The nanobody covers a mostly helical surface of phage tail assembly chaperone G from Terribacillus, where the exposed side of one helix lies next to the end of another and the loop that follows it. The surface mixes aromatic and aliphatic side chains with charged ones. All structures and binding effects described here come from computation rather than experiment.

Target sequence: MALTLKLTLTDDKGKQKEKLYTINKVKAVFLRKALEQDMRIDYTEMKLEVVDELVGFCVDVFGHQFSADEFYEGLNTDELFQTVGRIKAYCRGVQGITEANPPAADEEFEENKDTEPVGK

Starting nanobody: QVQLQESGGGLVQAGGSLRLSCAASGSSFLVPIMGWYRQAPGKEREFVATITLIGSAIYADSVKGRFTISRDNAKNTVYLQMNSLKPEDTAVYYCAVGYFGFLNSEKSFDYWGQGTQVTVSS

Backbone model:
Amino acid sequence: MALTLKLTLTDDKGKQKEKLYTINKVKAVFLRKALEQDMRIDYTEMKLEVVDELVGFCVDVFGHQFSADEFYEGLNTDELFQTVGRIKAYCRGVQGITEANPPAADEEFEENKDTEPVGK
Amino acid sequence: QVQLQESGGGLVQAGGSLRLSCAASGSSFLVPIMGWYRQAPGKEREFVATITLIGSAIYADSVKGRFTISRDNAKNTVYLQMNSLKPEDTAVYYCAVGYFGFLNSEKSFDYWGQGTQVTVSS
Repeated sequence: MALTLKLTLTDDKGKQKEKLYTINKVKAVFLRKALEQDMRIDYTEMKLEVVDELVGFCVDVFGHQFSADEFYEGLNTDELFQTVGRIKAYCRGVQGITEANPPAADEEFEENKDTEPVGK
Repeated sequence: QVQLQESGGGLVQAGGSLRLSCAASGSSFLVPIMGWYRQAPGKEREFVATITLIGSAIYADSVKGRFTISRDNAKNTVYLQMNSLKPEDTAVYYCAVGYFGFLNSEKSFDYWGQGTQVTVSS
């Protein structure tokens, strides 16, 4: 099944835009890399170089449809690692993962608010 | 789809020990992050311990030095050895597994067990 990722990026006019990126298949090299990372990386000691490696993995999985800088810009801090984790799970063949960063449940209770940035 | 089954709960006197087990099934791959949470009556569920695939672990301050988390990767099973138990440890203990995230955050865990009761009498 397809996996989608939503990044909220700033255009050249300073306006935030939601960009949707999709992949349909994951090559076995990414499964192998995801498993190798879990056997090597100590997730209790997350240093910048480790975070950058994991983000680079996500960029590679999506075929460089976006850069690492865009991945970091497009995600809030509280969703960064969950997004990485769901992408890795998709690479492992975990069923039912269709969105790398689905909206949080409490965001659904705020549907009356604009989902776009304020201002026009 | 991952299924989780906890076992090993029960009634124990203060100062005693229990060992909880949780087997993960329904996946052909090792689960990278396994952990334990607990919920006492009338309280929110709280973090107890998490272990990674390579065996690194973190603990809630309230259980450090008394509880030990471990895993058997061949069985895809996580354990919680609970020593020097106190009445304050009385709770339903939940096994949880996840693929990545902050190791002490519920958001990092994608699948949860039904829980096993631990009761520590004084």

Numbering runs sequentially along each chain and follows no antibody scheme. At the start, CDR2 lies against the target between Asp38 and Thr44, CDR1 touches Asp38 and Arg92, and CDR3 reaches from Tyr43 across the helix bearing Phe81 to Val94. Each round makes one mutation in the reference, meaning the best design so far.

## Round 1: Ile54 to Phe

Ile54 in CDR2, which rests against the target's Met39 and Asp42, becomes Phe. Predicted affinity falls, and the starting design remains the reference. The variant cannot be placed on the target with confidence, so it is only an inference that the ring is too bulky for this spot.

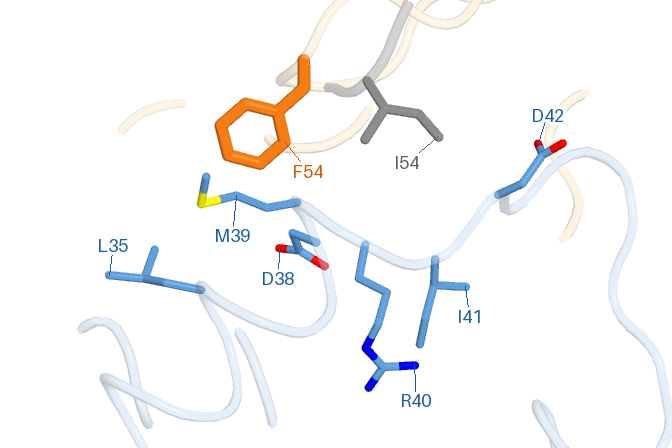
Binder Ile54 (gray) to Phe (orange), with target residues including Asp38, Met39 and Asp42 in blue. Here and below, any dashes link polar atoms that lie close in one sampled model; the text counts only contacts that most of the models share.

## Round 2: Tyr99 to Arg

In CDR3, Tyr99 lies on the target's Ala89 and Val94, and Arg takes its place. Computed binding goes down sharply, so Tyr stays. No reliable pose emerges, but a positive charge probably suits this nonpolar patch poorly, especially with the target's Lys88 and Arg92 nearby.

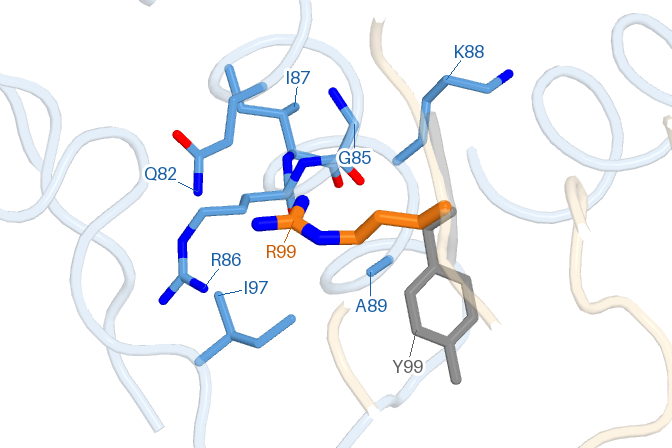
Tyr99 to Arg, laid onto the earlier design's pose, near target Gly85, Lys88 and Ala89.

## Round 3: Leu103 to Arg

Arg replaces Leu103, a CDR3 residue in contact with the target's Tyr43 and Thr44. The mutation is expected to hurt and is dropped. The modelled complex is too uncertain to show new contacts, though a long, charged chain may cover the tyrosine less well than leucine does.

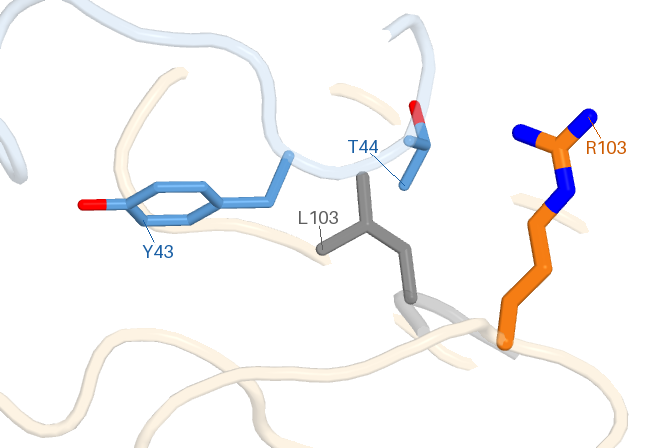
Leu103 to Arg beside target Tyr43 and Thr44.

## Round 4: Thr52 to Ile

Thr52 in CDR2 only grazes the target's Tyr43 and Thr44, and it is changed to Ile. Predicted affinity rises, making this the new reference.

Ile52 settles against the target's Asp42 and Tyr43. Elsewhere, binder Phe29 picks up target Leu35, and binder Tyr99 picks up target Arg92. Trading a hydroxyl for more hydrocarbon likely turns a loose approach to the loop into proper packing.

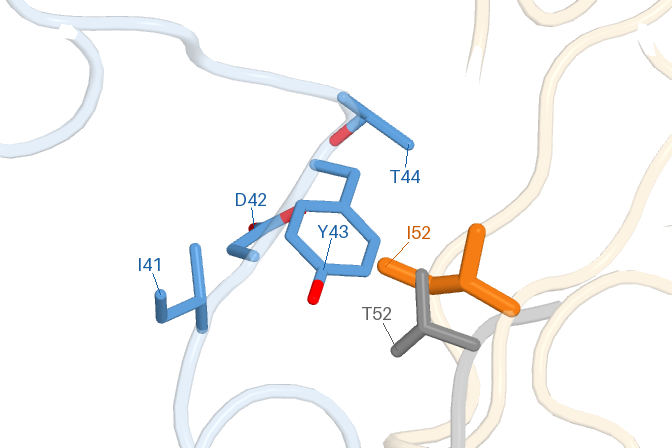
Thr52 to Ile with target Asp42, Tyr43 and Thr44.

## Round 5: Phe100 to Pro

The binder's Phe100 sits among the target's Tyr43, Met46, Leu54, Phe81, Val84, Gly85 and Lys88. With Pro in its place, the design is inferior by the score and is set aside.

Pro100 reaches only Tyr43 and Lys88, while binder Phe29 and Pro32 let go of target Leu31 and Arg92, respectively. The phenyl ring appears to fill a hydrophobic pocket that proline leaves mostly empty.

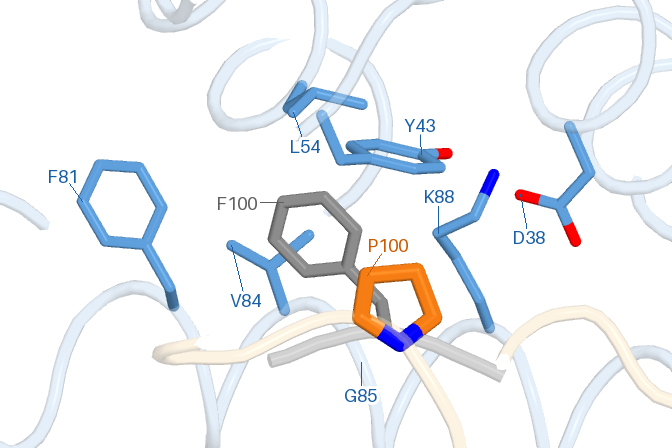
Phe100 to Pro among target Tyr43, Leu54, Phe81, Val84 and Lys88.

## Round 6: Ile52 to Val

The binder's Ile52, lying against target Asp42 and Tyr43, is shortened to Val. Computed binding is essentially unchanged, and the reference keeps Ile. Val52 holds on to Tyr43 and touches Thr44 instead of Asp42, which suggests that either branched, nonpolar side chain serves here.

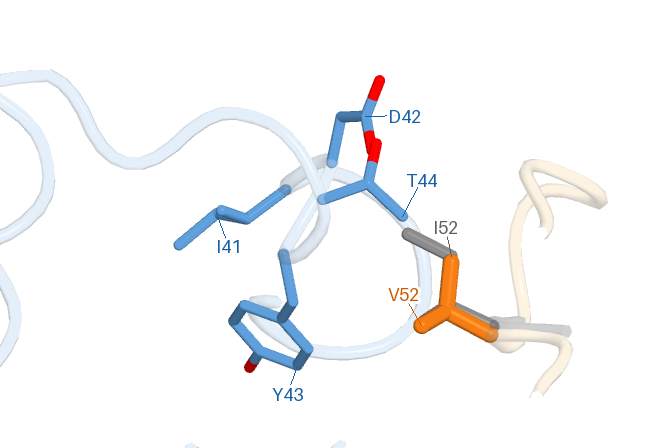
Ile52 to Val next to target Asp42, Tyr43 and Thr44.

## Round 7: Tyr99 to Ile

The binder's Tyr99, now touching target Ala89, Arg92 and Val94, becomes Ile. This mutation is expected to help, and it joins Ile52 in the reference.

Ile99 gives up Val94 and sits on Lys88, Ala89 and Arg92, while binder Phe102 gains the target's Asp78 and Gln82. A compact aliphatic group may fit better against the alanine and the hydrocarbon stems of the basic residues, letting CDR3 lie closer along the helix.

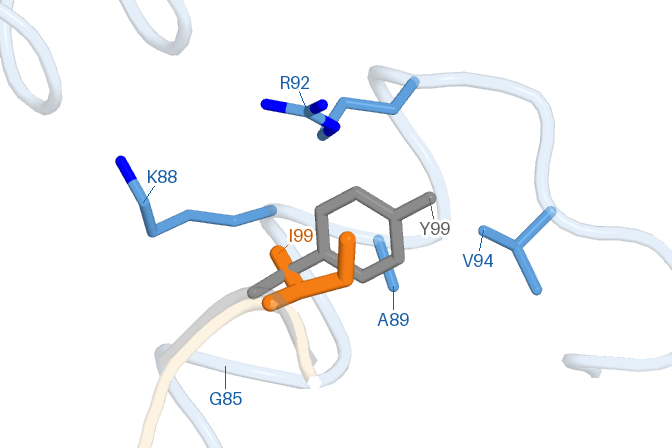
Tyr99 to Ile with target Lys88, Ala89, Arg92 and Val94.

## Round 8: Gly101 to Asp

Gly101 in CDR3 makes only glancing contact with the target's Phe81 and Gln82. When it becomes Asp, predicted affinity falls steeply, so Gly is retained. There is no trustworthy pose to inspect. The loop may lack room for a side chain here, or need a backbone conformation that glycine adopts most easily.

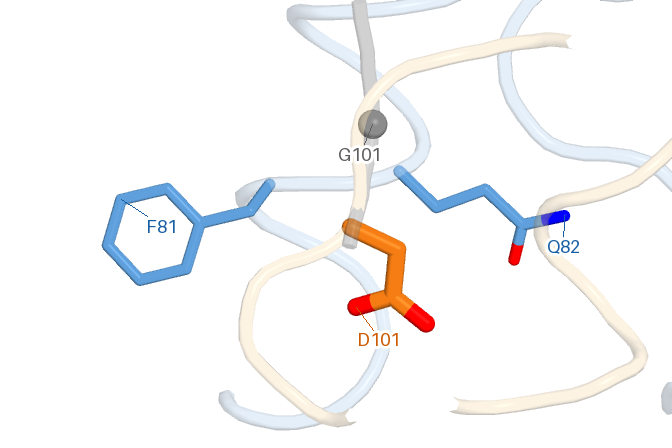
Gly101 to Asp beside target Phe81 and Gln82.

## Round 9: Ile99 to Phe

Phe replaces the binder's Ile99, which rests on target Lys88, Ala89 and Arg92. Computed binding goes down, and Ile stays.

Phe99 touches Ala89, Arg92 and Val94, just as Tyr did. The target's Gln82 loses both its contact with binder Phe102 and its hydrogen bond with binder Ser108. Since Phe has no hydroxyl, the ring itself seems to be the drawback.

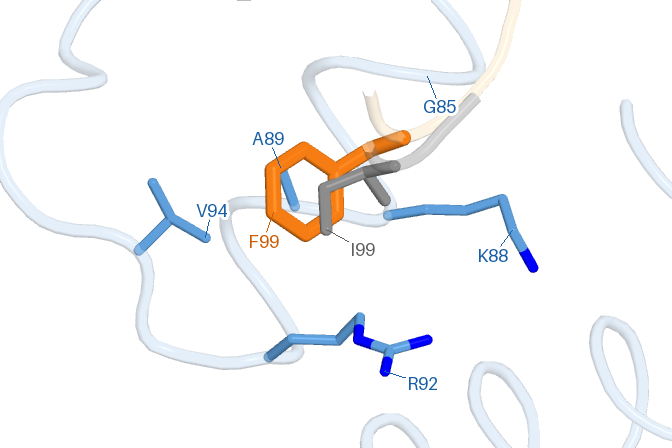
Ile99 to Phe near target Lys88, Ala89, Arg92 and Val94.

## Round 10: Phe100 to Ile

The binder's Phe100, surrounded by target Tyr43, Leu54, Phe81, Val84, Gly85 and Lys88, is changed to Ile. The variant is far inferior by the score and is discarded. Its position on the target is uncertain. Taken with the Pro result, this suggests that the pocket needs the reach and flat face of a ring as well as a nonpolar surface.

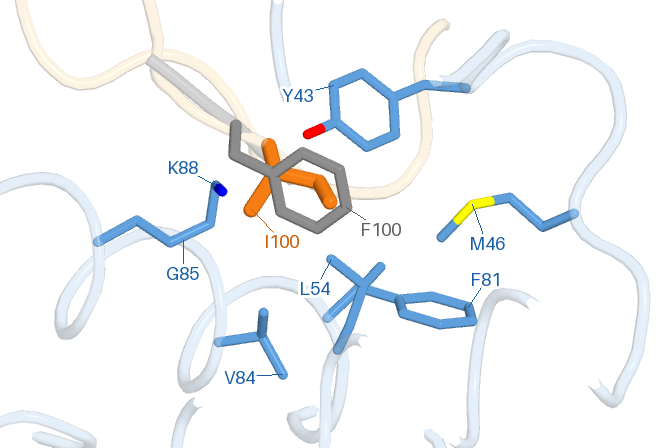
Phe100 to Ile among target Tyr43, Leu54, Phe81 and Val84.

## Round 11: Gly101 to Ser

Ser is placed at binder Gly101, which brushes the target's Phe81 and Gln82. The mutation is expected to hurt badly, and the reference stands.

Ser101 finds no stable partner, and the nanobody shifts. Binder Ser56 loses its packing against target Thr44, and binder Ile99 comes off target Lys88 and Arg92. With a small, neutral residue faring as poorly as Asp, space or backbone geometry is a likelier cause than charge.

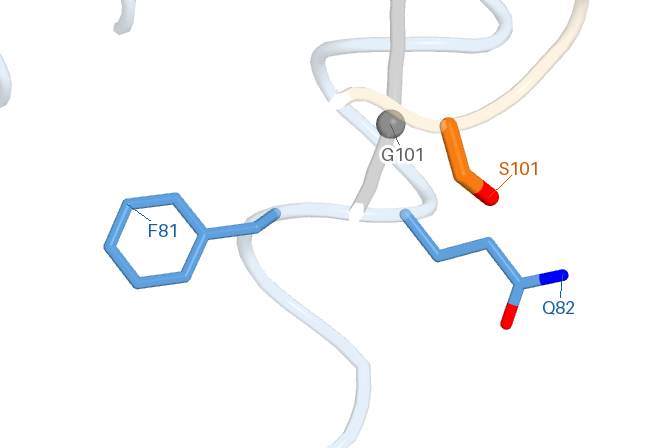
Gly101 to Ser with target Phe81 and Gln82.

## Round 12: Leu53 to Phe

Leu53 in CDR2 leans on the target's Asp38 and Met39, and Phe is substituted for it. Predicted affinity falls a long way, so Leu remains. No dependable pose is available to explain this, though the end of the target helix may offer too little room for a rigid ring.

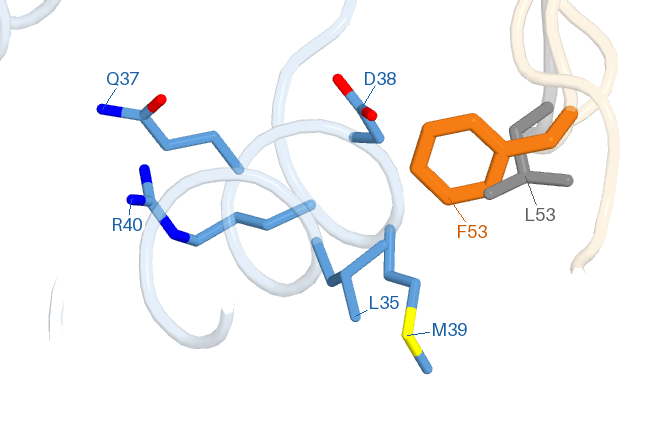
Leu53 to Phe, laid onto the earlier design's pose, near target Leu35, Asp38 and Met39.

## Round 13: Phe102 to Ile

Phe102 in CDR3, which spans the target's Asp78, Phe81 and Gln82, becomes Ile. The two designs are about level by the score, and Phe is kept.

Ile102 touches only Phe81. Binder Ser56 also loses its contact with target Thr44, and binder Ser108 its hydrogen bond to target Gln82. The contacts do not explain why these losses cost so little, unless covering Phe81 is this position's main contribution.

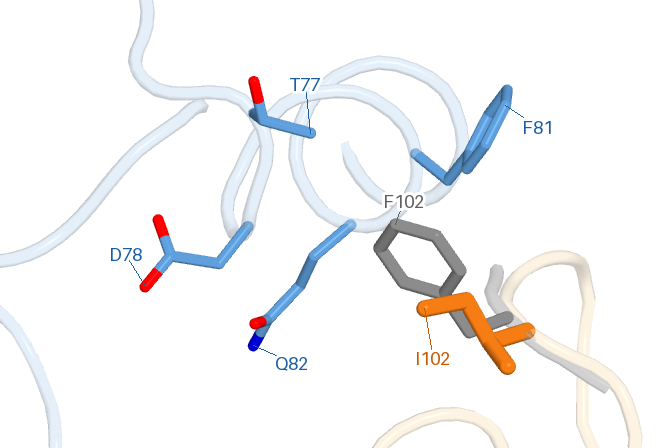
Phe102 to Ile alongside target Asp78, Phe81 and Gln82.

## Round 14: Leu103 to Val

The binder's Leu103, seated on target Tyr43 and Thr44, is trimmed to Val. Computed binding goes down by a wide margin, and the mutation is not kept.

Val103 retains Thr44 but misses Tyr43, and the nanobody moves. Its Pro32, Ser56 and Ile99 lose packing with target Arg92, Thr44 and Lys88, respectively. New contacts, including a backbone hydrogen bond between binder Lys107 and target Gln82, apparently fail to compensate. Considering Arg as well, this position seems to need both leucine's reach and its nonpolar tip.

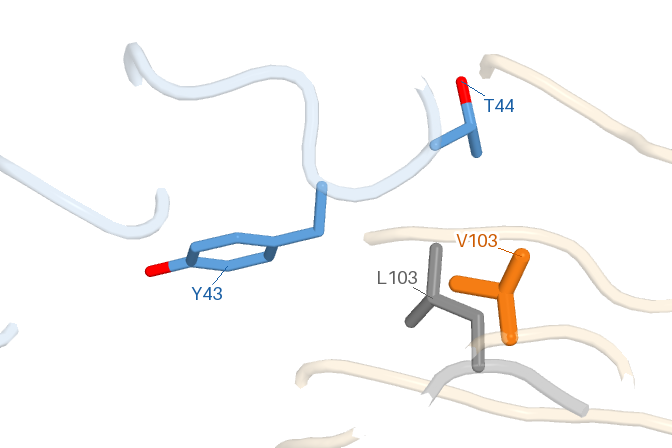
Leu103 to Val next to target Tyr43 and Thr44.

## Round 15: Pro32 to Ile

Pro32 in CDR1 contacts the target's Asp38 and Arg92, and Ile takes its place. A large fall in predicted affinity follows, leaving the reference as it is. The variant yields no convincing pose. Proline may hold CDR1 in a shape that fits between the two helices, which a bulkier, more flexible residue would disturb.

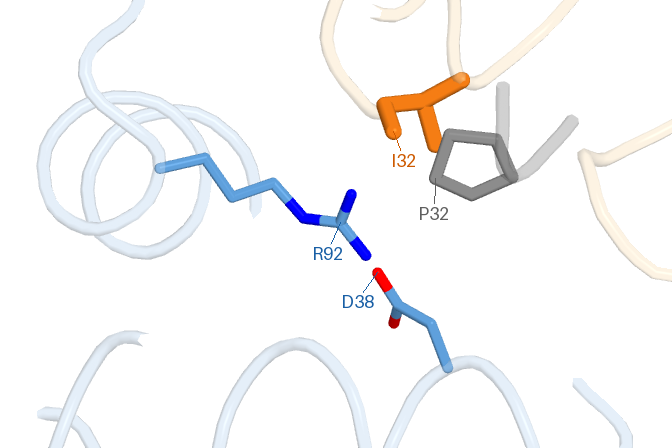
Pro32 to Ile with target Asp38 and Arg92.

## Round 16: Asp110 to Leu

Asp110, near the end of CDR3, has no consistent contact with the target and is changed to Leu. Computed binding goes up, and the reference now carries Leu110 along with Ile52 and Ile99.

Leu110 only skims the target's Ala89 and Val94, too lightly to explain the gain with any certainty. Removing a charge beside that nonpolar patch may make it easier to bury, or the mutation may influence the shape of CDR3.

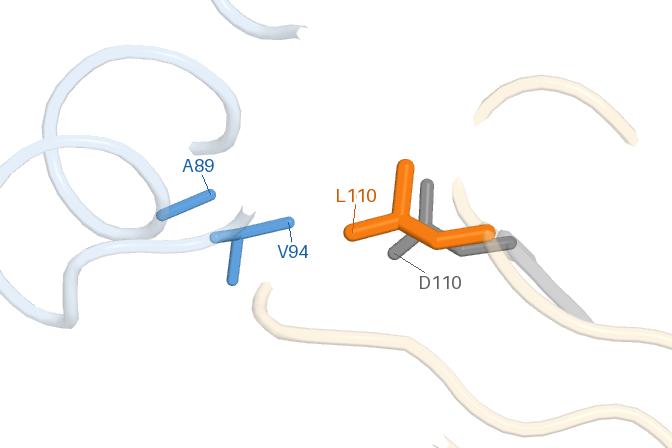
Asp110 to Leu near target Ala89 and Val94.

## Round 17: Ile99 to Tyr

With Leu110 present, binder Ile99, still against target Lys88, Ala89 and Arg92, reverts to Tyr. The result is much inferior by the score, and Ile is retained.

Tyr99 contacts the target's Gly85, Ala89 and Arg92 and makes a backbone hydrogen bond with Lys88, but the nanobody is displaced. Binder Ile33 gains target Tyr43, and binder Phe100 and Phe102 gain target Met46. Meanwhile, Phe100 leaves Gly85, and binder Ser56 loses target Thr44 and its hydrogen bond to Asp42. Accommodating the ring seems to come at the expense of CDR2's hold on the target loop.

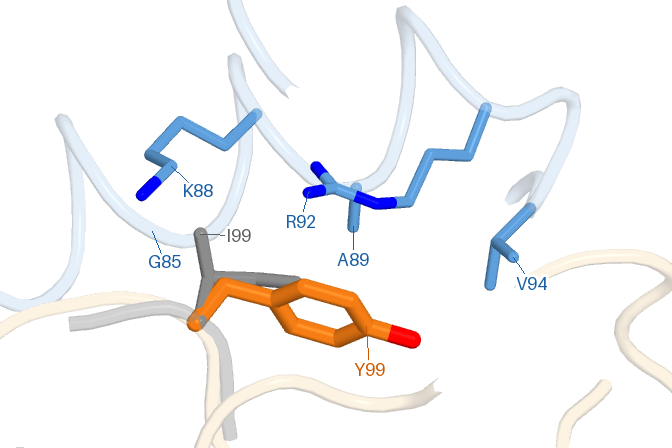
Ile99 to Tyr, with the old binder laid onto the new pose, near target Gly85, Lys88, Ala89 and Arg92.

## The final design

The best design combines Thr52 to Ile, Tyr99 to Ile and Asp110 to Leu. It is far superior to the starting nanobody by the score, although its interface is predicted with only moderate confidence.

Final nanobody: QVQLQESGGGLVQAGGSLRLSCAASGSSFLVPIMGWYRQAPGKEREFVATIILIGSAIYADSVKGRFTISRDNAKNTVYLQMNSLKPEDTAVYYCAVGIFGFLNSEKSFLYWGQGTQVTVSS

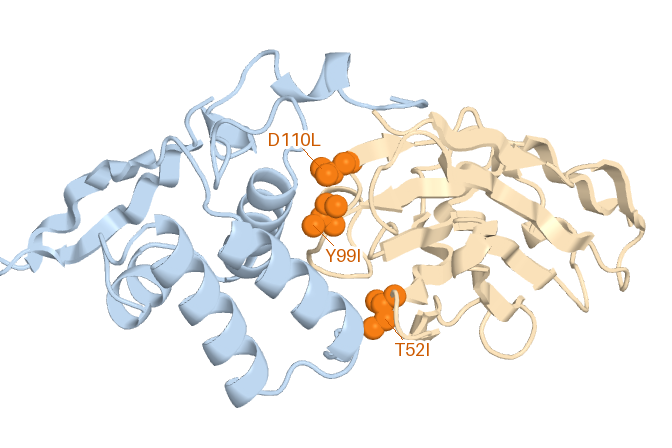
The whole final complex, with the target pale blue, the binder pale orange and the mutated side chains Ile52, Ile99 and Leu110 as orange spheres.

## What this target wants

The predictions favor a largely hydrophobic interface with closely matched side chain shapes. In CDR3, that means the ring of Phe100 in the pocket lined by target Tyr43, Leu54, Phe81 and Val84, glycine at 101, and Leu103 reaching target Tyr43. Binder position 99 does best with a compact aliphatic residue against target Lys88, Ala89 and Arg92, and Leu is preferred to Asp at 110. Position 102 accepts either Phe or Ile over target Phe81.

In CDR2, the predictions favor Ile or Val at 52 and aliphatic residues at 53 and 54, covering the target from Asp38 to Tyr43, while CDR1 does better keeping Pro32. Modelled hydrogen bonds link binder Ser56 to target Asp42, and binder Ser105 and Ser108 to target Gln82, though no mutation tests them directly.

The changes predicted to weaken binding, and so the ones to avoid, are aromatic rings at binder positions 53, 54 and 99, Arg at 99 or 103, smaller residues at 100 or 103, Ile at 32, and even a small side chain at 101.